Designing a minibinder for an XRE family transcriptional regulator

The target is an XRE family transcriptional regulator from Enterobacteriaceae.

Target sequence: MNQARLVQARERLTDEGWLTTHEIAMLGGYSTKNVSAQPTRWKAAGKIFSVIKHGVGNVYPRYGLDENYRPLPVMKAILDTFAEHKTAWGLAEWFATSNGLLAGKTPAEMVSTYPANVLQAAEYEVRRLQDGAE

Starting binder sequence: DDEEDYEKSFEFEFTDETLFEAMQFAVEELYDNPSPDFEFYEKGDKYIIKMAIAFPDPAKGREVLPIVKGKLRDMLERLQ

A model of the two together, with the target as the first chain:
Amino acid sequence: MNQARLVQARERLTDEGWLTTHEIAMLGGYSTKNVSAQPTRWKAAGKIFSVIKHGVGNVYPRYGLDENYRPLPVMKAILDTFAEHKTAWGLAEWFATSNGLLAGKTPAEMVSTYPANVLQAAEYEVRRLQDGAE
Amino acid sequence: DDEEDYEKSFEFEFTDETLFEAMQFAVEELYDNPSPDFEFYEKGDKYIIKMAIAFPDPAKGREVLPIVKGKLRDMLERLQ
């Protein structure tokens, strides 16, 4: 895939609802000595994920954060489920894709309201990938 | 708790926009989740790639940091 087409697809995935570390700090009202590092620490602990957006850098999904801009508790379980089975961009694509186990809605729009259902959909997706790999 | 997460950041400055663009693609290809955090931006007439790394404990940070910095320097050398 050429780089221009890849960048365009990734820009579509991240054109709304993805936040830099600085934006998360500002919106969440965090006053730490290094506010840009807080989401990096959450990611290192497996509590959230990010993608590297061309021209910007790492951005984090708003749908993975609660009303106080802290990671949803279910996100760690979902990320643990996907572990070595998906790349960061693969996760972003999965969250953005309509899902039959969610009545055709996306994991992104359902994860804050129906976290257990989205985790179940993640578990199903991993089984599907494993069965397909034989 | 009594212990602070280990955190370090580094900036790489570029005057060549083509090299800056190529380095961004290299970073995007090499790093995945979990990864260091990168910021790409312009500052005056320079282009900046900032890398930030956080670790759950300082000993792990001291172990991994030279490796990550070495990888970025190696990428830069290959692109020049």

Every structure and binding outcome here comes from prediction, and none has been measured.

Problem. The starting binder is the first parent. In its loops, D5 grazes target R41 and S35 hydrogen-bonds to target K43. What does D5Y+S35W do?

Solution. The modelled interaction stays about the same, so the parent is kept. Y5 rests against target R41, and W35 trades the bonds to target K43 for contact with target A44. Binder E7 loses touch with target A37, and binder N33 with target F49. Gains and losses may cancel.

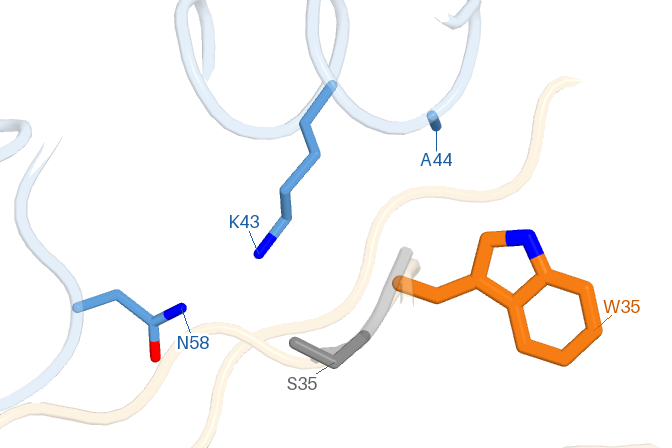
S35W, with the old side chain in gray, the new one in orange, and target K43, A44 and N58 in blue. Here and below, any dashes link polar atoms that lie close in one sampled model; the description keeps to bonds found in a majority of the models.

Problem. Binder E7, in the first strand, hydrogen-bonds to target N34 and touches target A37. How does E7V fare?

Solution. The modelled interaction gets stronger, and this variant becomes the parent. Valine gives up the hydrogen bond but lies against target A37 and R41. A compact, nonpolar side chain that favors strands probably suits the alanine and the arginine's hydrocarbon stem.

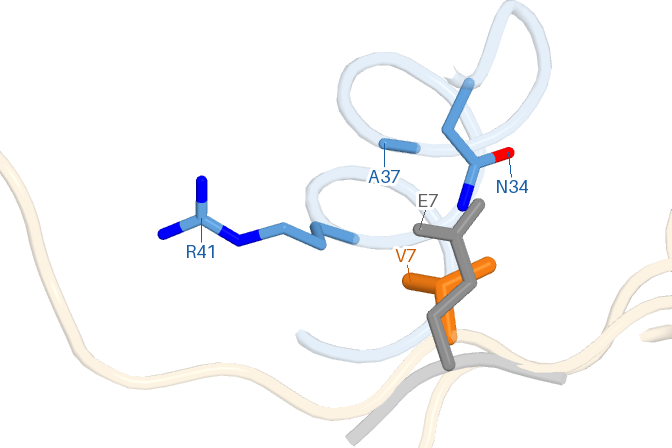
E7V beside target N34, A37 and R41.

Problem. D1 and E4, in the binder's opening loop, have no lasting contact with the target. What follows from D1S+E4Y?

Solution. The pair strengthens the modelled interaction and is carried forward into the new parent. S1 remains free, while Y4 settles against target R41, A44 and A45. The ring's cover of this helical patch is the likelier cause, though neither substitution is tested alone.

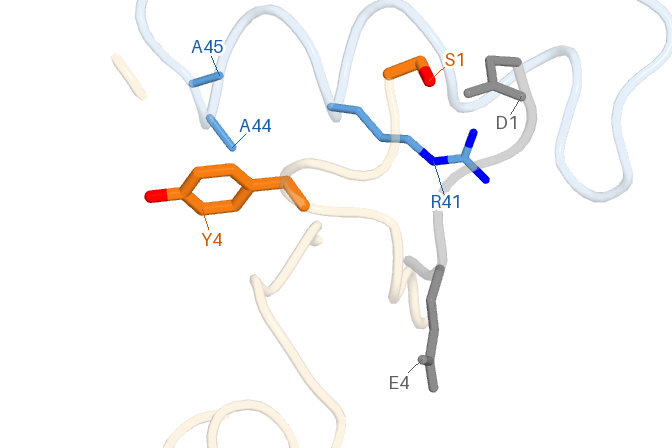
D1S+E4Y with target R41, A44 and A45, the old binder overlaid on the new pose.

Problem. Binder T18, in the first helix, makes no regular contact with the target. Does T18E matter?

Solution. The modelled interaction is essentially unchanged, and the parent stays. Glutamate finds no partner either, which probably explains the indifference.

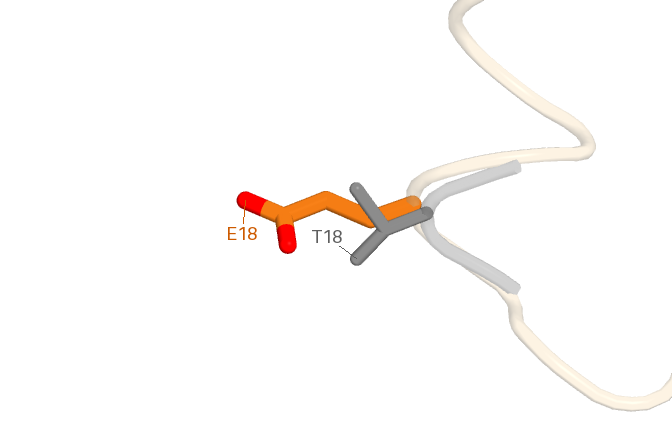
T18E, with no target residue near enough to draw.

Problem. In the loop after the binder's first helix, D32 touches target T87 and hydrogen-bonds to the backbone of target A88, while P36 brushes target K43 and N58. What about D32E+P36I?

Solution. The modelled interaction gets weaker, so the pair is dropped. E32 only skims target T87 and A88. The backbones of binder I36 and P34 bond to target K43 and A44 respectively, but binder N33 loses target F49 and S50, and binder V7 loses target R41. Either substitution could be unsettling the loop.

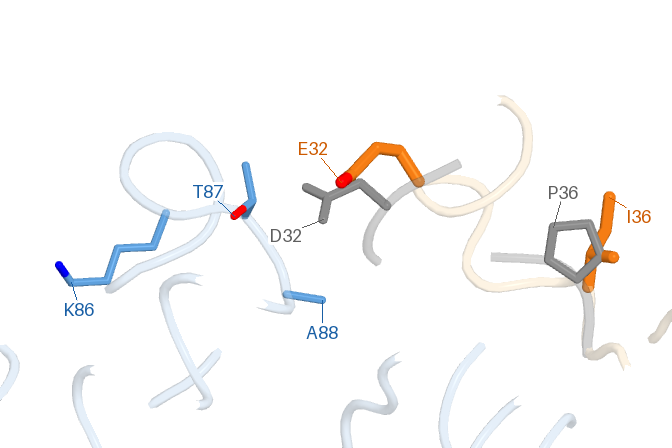
D32E+P36I with target K86, T87 and A88.

Problem. Y31, in the same binder loop, lightly touches target I52. What happens with Y31A?

Solution. This variant weakens the modelled interaction and is set aside. Alanine sits against target I52, and binder D37 gains a bond to target N58. However, binder N33 loses target F49 and S50, and binder E21 fits less closely against target H54. The tyrosine may help position its neighbors.

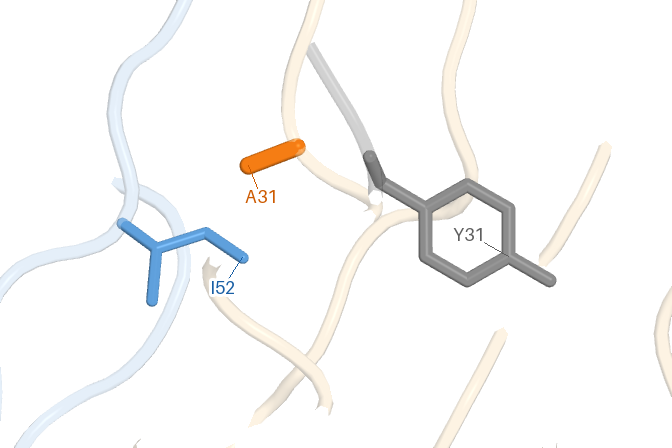
Y31A next to target I52.

Problem. Binder D37, in the second strand, forms a salt bridge with target K43, hydrogen-bonds to target T40 and Y60, and touches target N58. How does D37I compare?

Solution. The modelled interaction becomes far weaker, and D37 stays. Isoleucine touches target T40, K43 and N58, but cannot supply the salt bridge or side-chain hydrogen bonds. Binder S35 also loses hydrogen bonds. This polar site apparently needs more than a side chain that fills it.

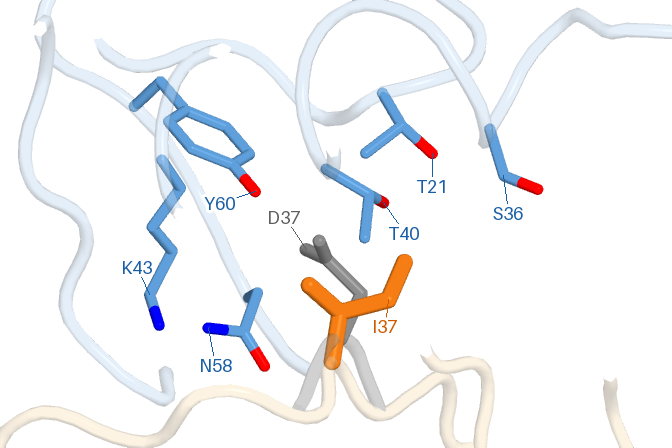
D37I among target T40, K43, N58 and Y60.

Problem. From the first helix, binder E21 leans on target H54 and hydrogen-bonds to it. What is the effect of E21D?

Solution. Little changes in the modelled interaction, so the parent is retained. The shorter aspartate loses the close fit but keeps the hydrogen bond, suggesting that the extra length adds little.

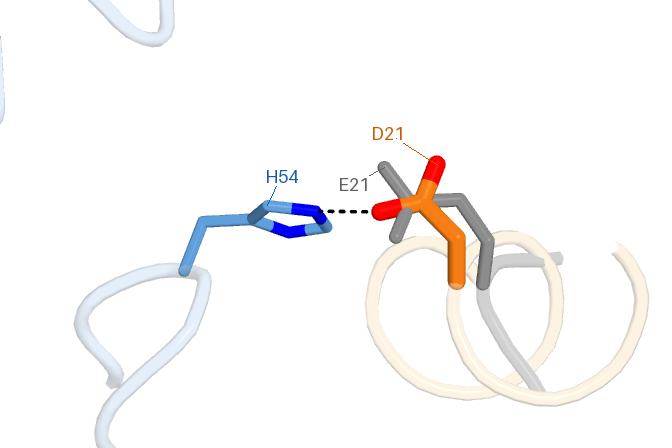
E21D beside target H54.

Problem. Binder F40, in the second strand, lies against target I52, G55, V56 and G57 and pairs backbones with target V56. What does F40S bring?

Solution. A much weaker modelled interaction rules it out. Serine merely grazes target G55, V56 and G57, the backbone bond disappears, and binder E21 and Q24 lose target H54. The ring probably anchors both the strand and the nearby helix.

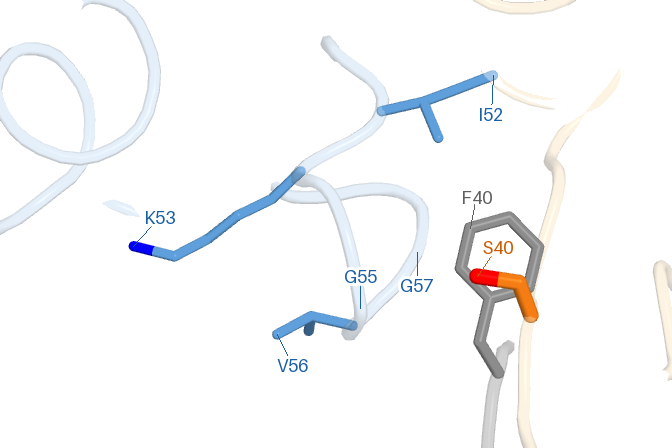
F40S with target I52, G55, V56 and G57.

Problem. Binder P36 sits just before the second strand, in faint contact with target K43 and N58. How does P36H do?

Solution. The modelled interaction weakens, and proline is kept. H36 makes a backbone hydrogen bond to target K43, but binder D32 loses target T87 and A88, and binder Y4 loses target R41. Proline's restricted backbone may matter more than its contacts.

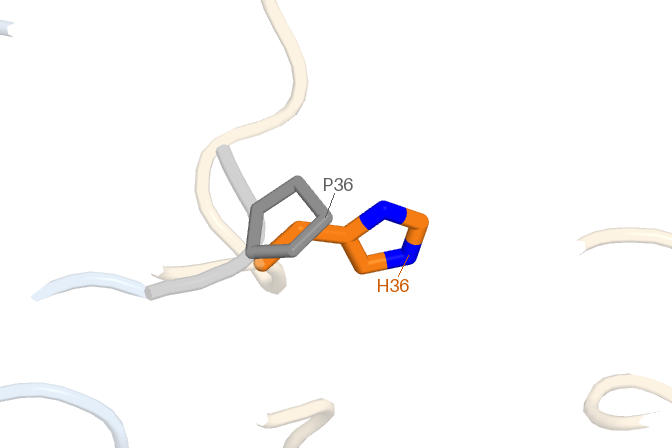
P36H, with no target residue within drawing distance.

Problem. Binder I53, in the third strand, only just reaches target T40. What comes of I53N?

Solution. The modelled interaction is far weaker, and the parent stands. The variant cannot be placed reliably on the target, so contacts offer no explanation. One possibility is that isoleucine supports the binder's own fold in a way that polar asparagine cannot.

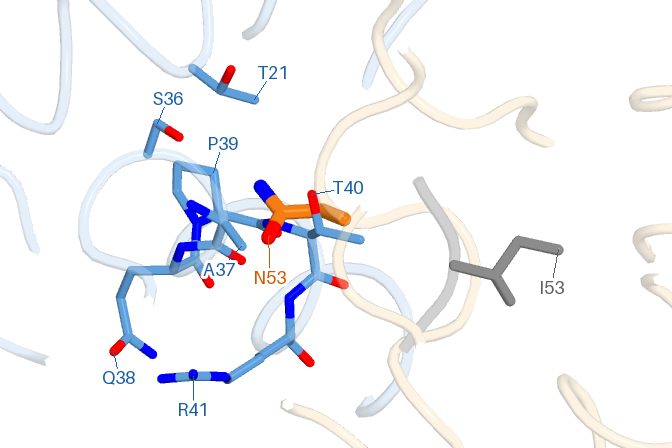
I53N overlaid on the parent's pose, near target A37, T40 and R41.

Problem. On the binder's first helix, F25 touches target Q3, V7 and H54. Binder loop residue N33 touches target F49 and A88 and bonds to the backbone of target S50. What does F25S+N33Y do?

Solution. It greatly weakens the modelled interaction and is discarded. Neither new residue holds a target contact, and binder E21 and Q24 lose target H54. Removing the helix's aromatic surface, crowding the loop, or both could be responsible.

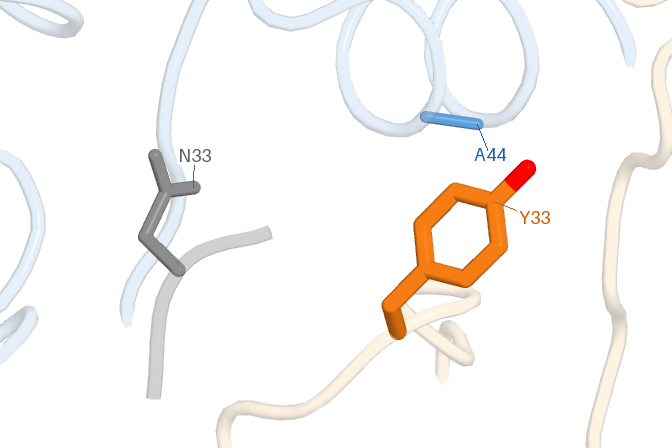
N33Y near target A44, the old binder overlaid on the new pose.

Problem. Binder E21 offers target H54 both a hydrogen bond and close contact. How does E21H fare?

Solution. The modelled interaction holds roughly level, leaving the parent in place. Like aspartate, histidine keeps only the hydrogen bond, so a negative charge seems unnecessary here.

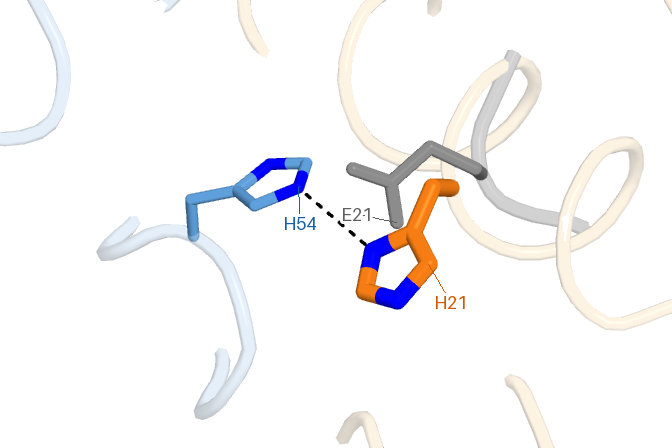
E21H facing target H54.

Problem. Binder D32 meets target T87 and A88, while binder D37 engages target T40, K43, N58 and Y60. What is the result of D32E+D37N?

Solution. The modelled interaction gets much weaker, and both aspartates stay. The binder shifts, neither new residue keeps a lasting contact, and binder F25 leaves target Q3 and V7. Losing the charge opposite target K43 would fit the D37I result, but D32E also appears in an earlier losing pair, so the blame cannot be divided.

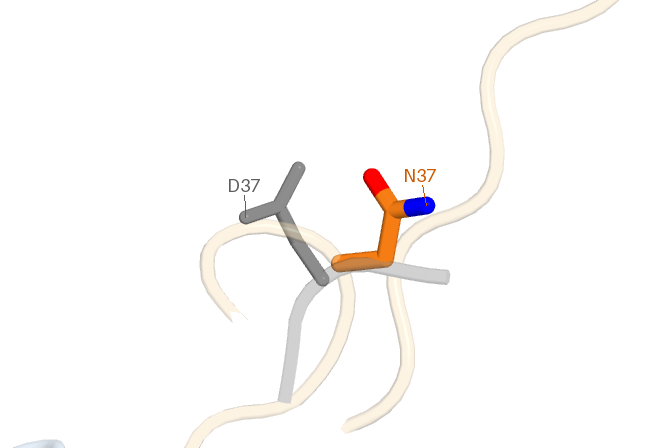
D37N, the old binder overlaid on the new pose, with no target residue close enough to show.

Problem. Binder loop residue P36 makes only glancing contact with target K43 and N58. What happens with P36D?

Solution. Here the modelled interaction weakens sharply, and the variant is rejected. The binder adopts a different pose, in which D36 has no consistent target partner. This again suggests that proline holds the loop in a useful shape.

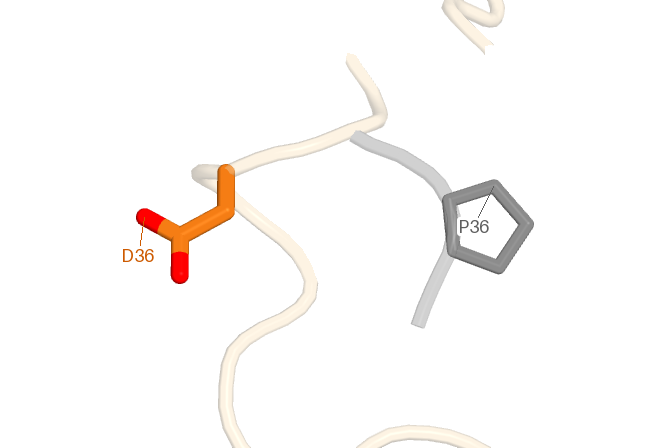
P36D, the old binder overlaid on the new pose, with no target residue in drawing range.

Problem. E3, in the binder's opening loop, forms a salt bridge with target K47. Does E3Q make a difference?

Solution. The modelled interaction is about as strong as before, and the parent remains. Neutral glutamine loses the contact, so this bridge probably contributes little, as is common near a flexible chain end.

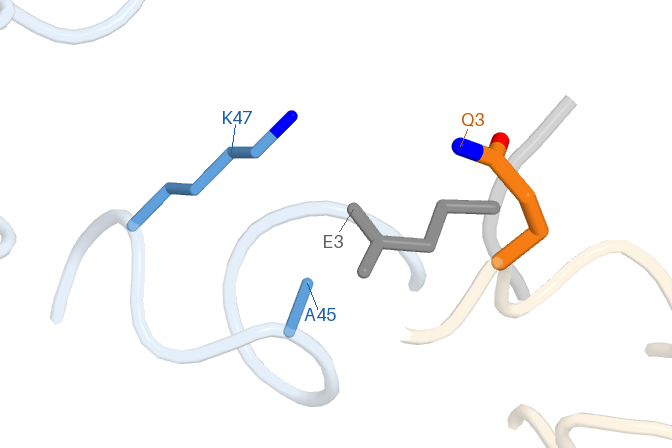
E3Q with target A45 and K47.

Problem. Binder helix residue F25 rests against target Q3, V7 and H54, and binder loop residue S35 hydrogen-bonds to target K43 and N58. How does F25N+S35V compare?

Solution. The pair leaves the modelled interaction far weaker and is not kept. N25 only brushes target H54, and V35 target K43. Binder E28 gains a bond to the backbone of target G55, but binder E21 and Q24 lose target H54. The resemblance to F25S+N33Y points toward the missing ring, although the serine's lost bonds may contribute.

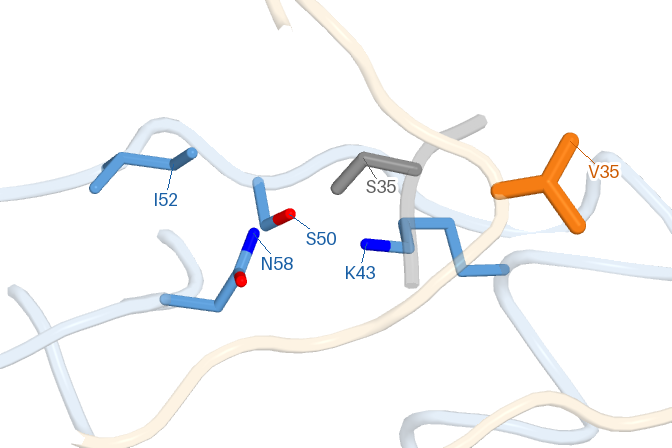
S35V among target K43, S50, I52 and N58.

Problem. Binder S35 and D37 both engage target K43 and N58, with D37 also bonding to target T40 and Y60. What follows from S35L+D37A?

Solution. The parent is kept, because the modelled interaction becomes much weaker. No dependable pose emerges, so new contacts cannot be read. Stripping polar groups from around target K43 is a plausible cause, consistent with D37I.

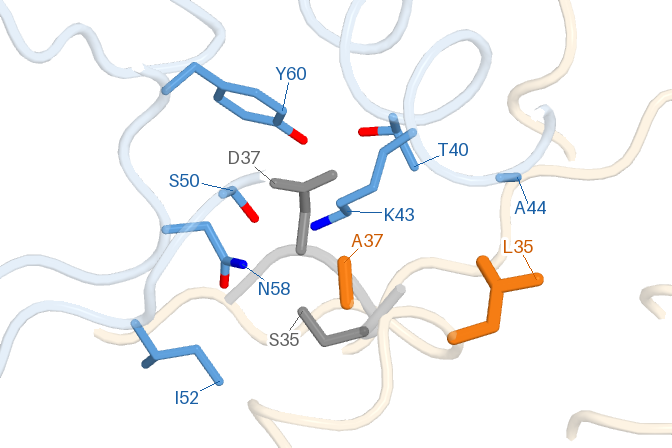
S35L+D37A overlaid on the parent's pose, with target T40, K43, N58 and Y60.

Problem. Binder strand residue F40 covers target I52 and G55 through G57, with a backbone bond to target V56. What does F40K do?

Solution. The modelled interaction gets far weaker, so F40 remains. Lysine keeps the backbone bond and both touches and bonds to target G55, but leaves target I52. The binder shifts, gaining contacts with target T21, H22 and V56 while binder Q24 loses target H54 and G55. As with serine, a polar side chain seems a poor replacement for the broad, nonpolar ring.

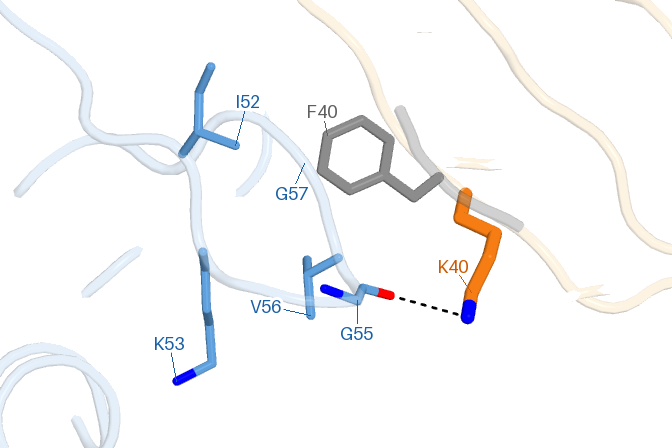
F40K with target I52, G55, V56 and G57.

The best design overall carries D1S+E4Y+E7V. Its modelled interaction is stronger than the starting binder's, and its interface is predicted with confidence.

Final binder sequence: SDEYDYVKSFEFEFTDETLFEAMQFAVEELYDNPSPDFEFYEKGDKYIIKMAIAFPDPAKGREVLPIVKGKLRDMLERLQ

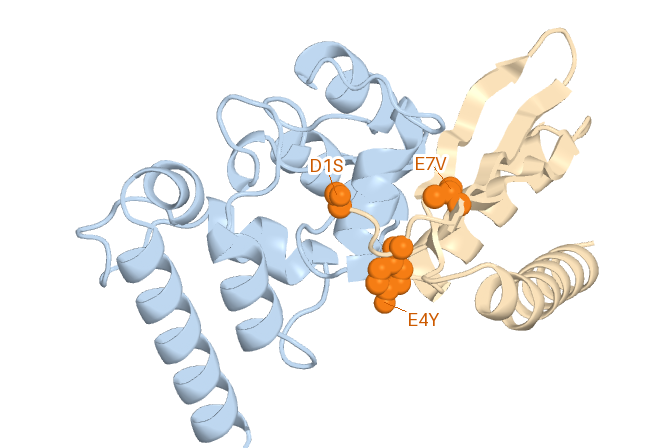
The whole final complex, with the target in pale blue, the binder in pale orange, and the side chains changed by D1S+E4Y+E7V as orange spheres.

The predictions favor a binder whose second strand pairs backbones with target V56 and N58. That strand needs aspartate at binder position 37, facing target T40, K43 and Y60, and phenylalanine at binder position 40, covering target I52 and G55 through G57. An aromatic ring at binder position 25, against target Q3, V7 and H54, also looks valuable, though it is only changed in pairs. The predicted gains accompany nonpolar cover of the target helix bearing A37, R41, A44 and A45, from valine at binder position 7 and probably tyrosine at position 4.

Binder positions 3, 18 and 21 tolerate the polar substitutions tried. The predictions disfavor removing the charge of binder D37 or making binder F40 polar. They also favor keeping binder Y31, P36 and I53, which hardly meet the target but may hold the contacting residues in place.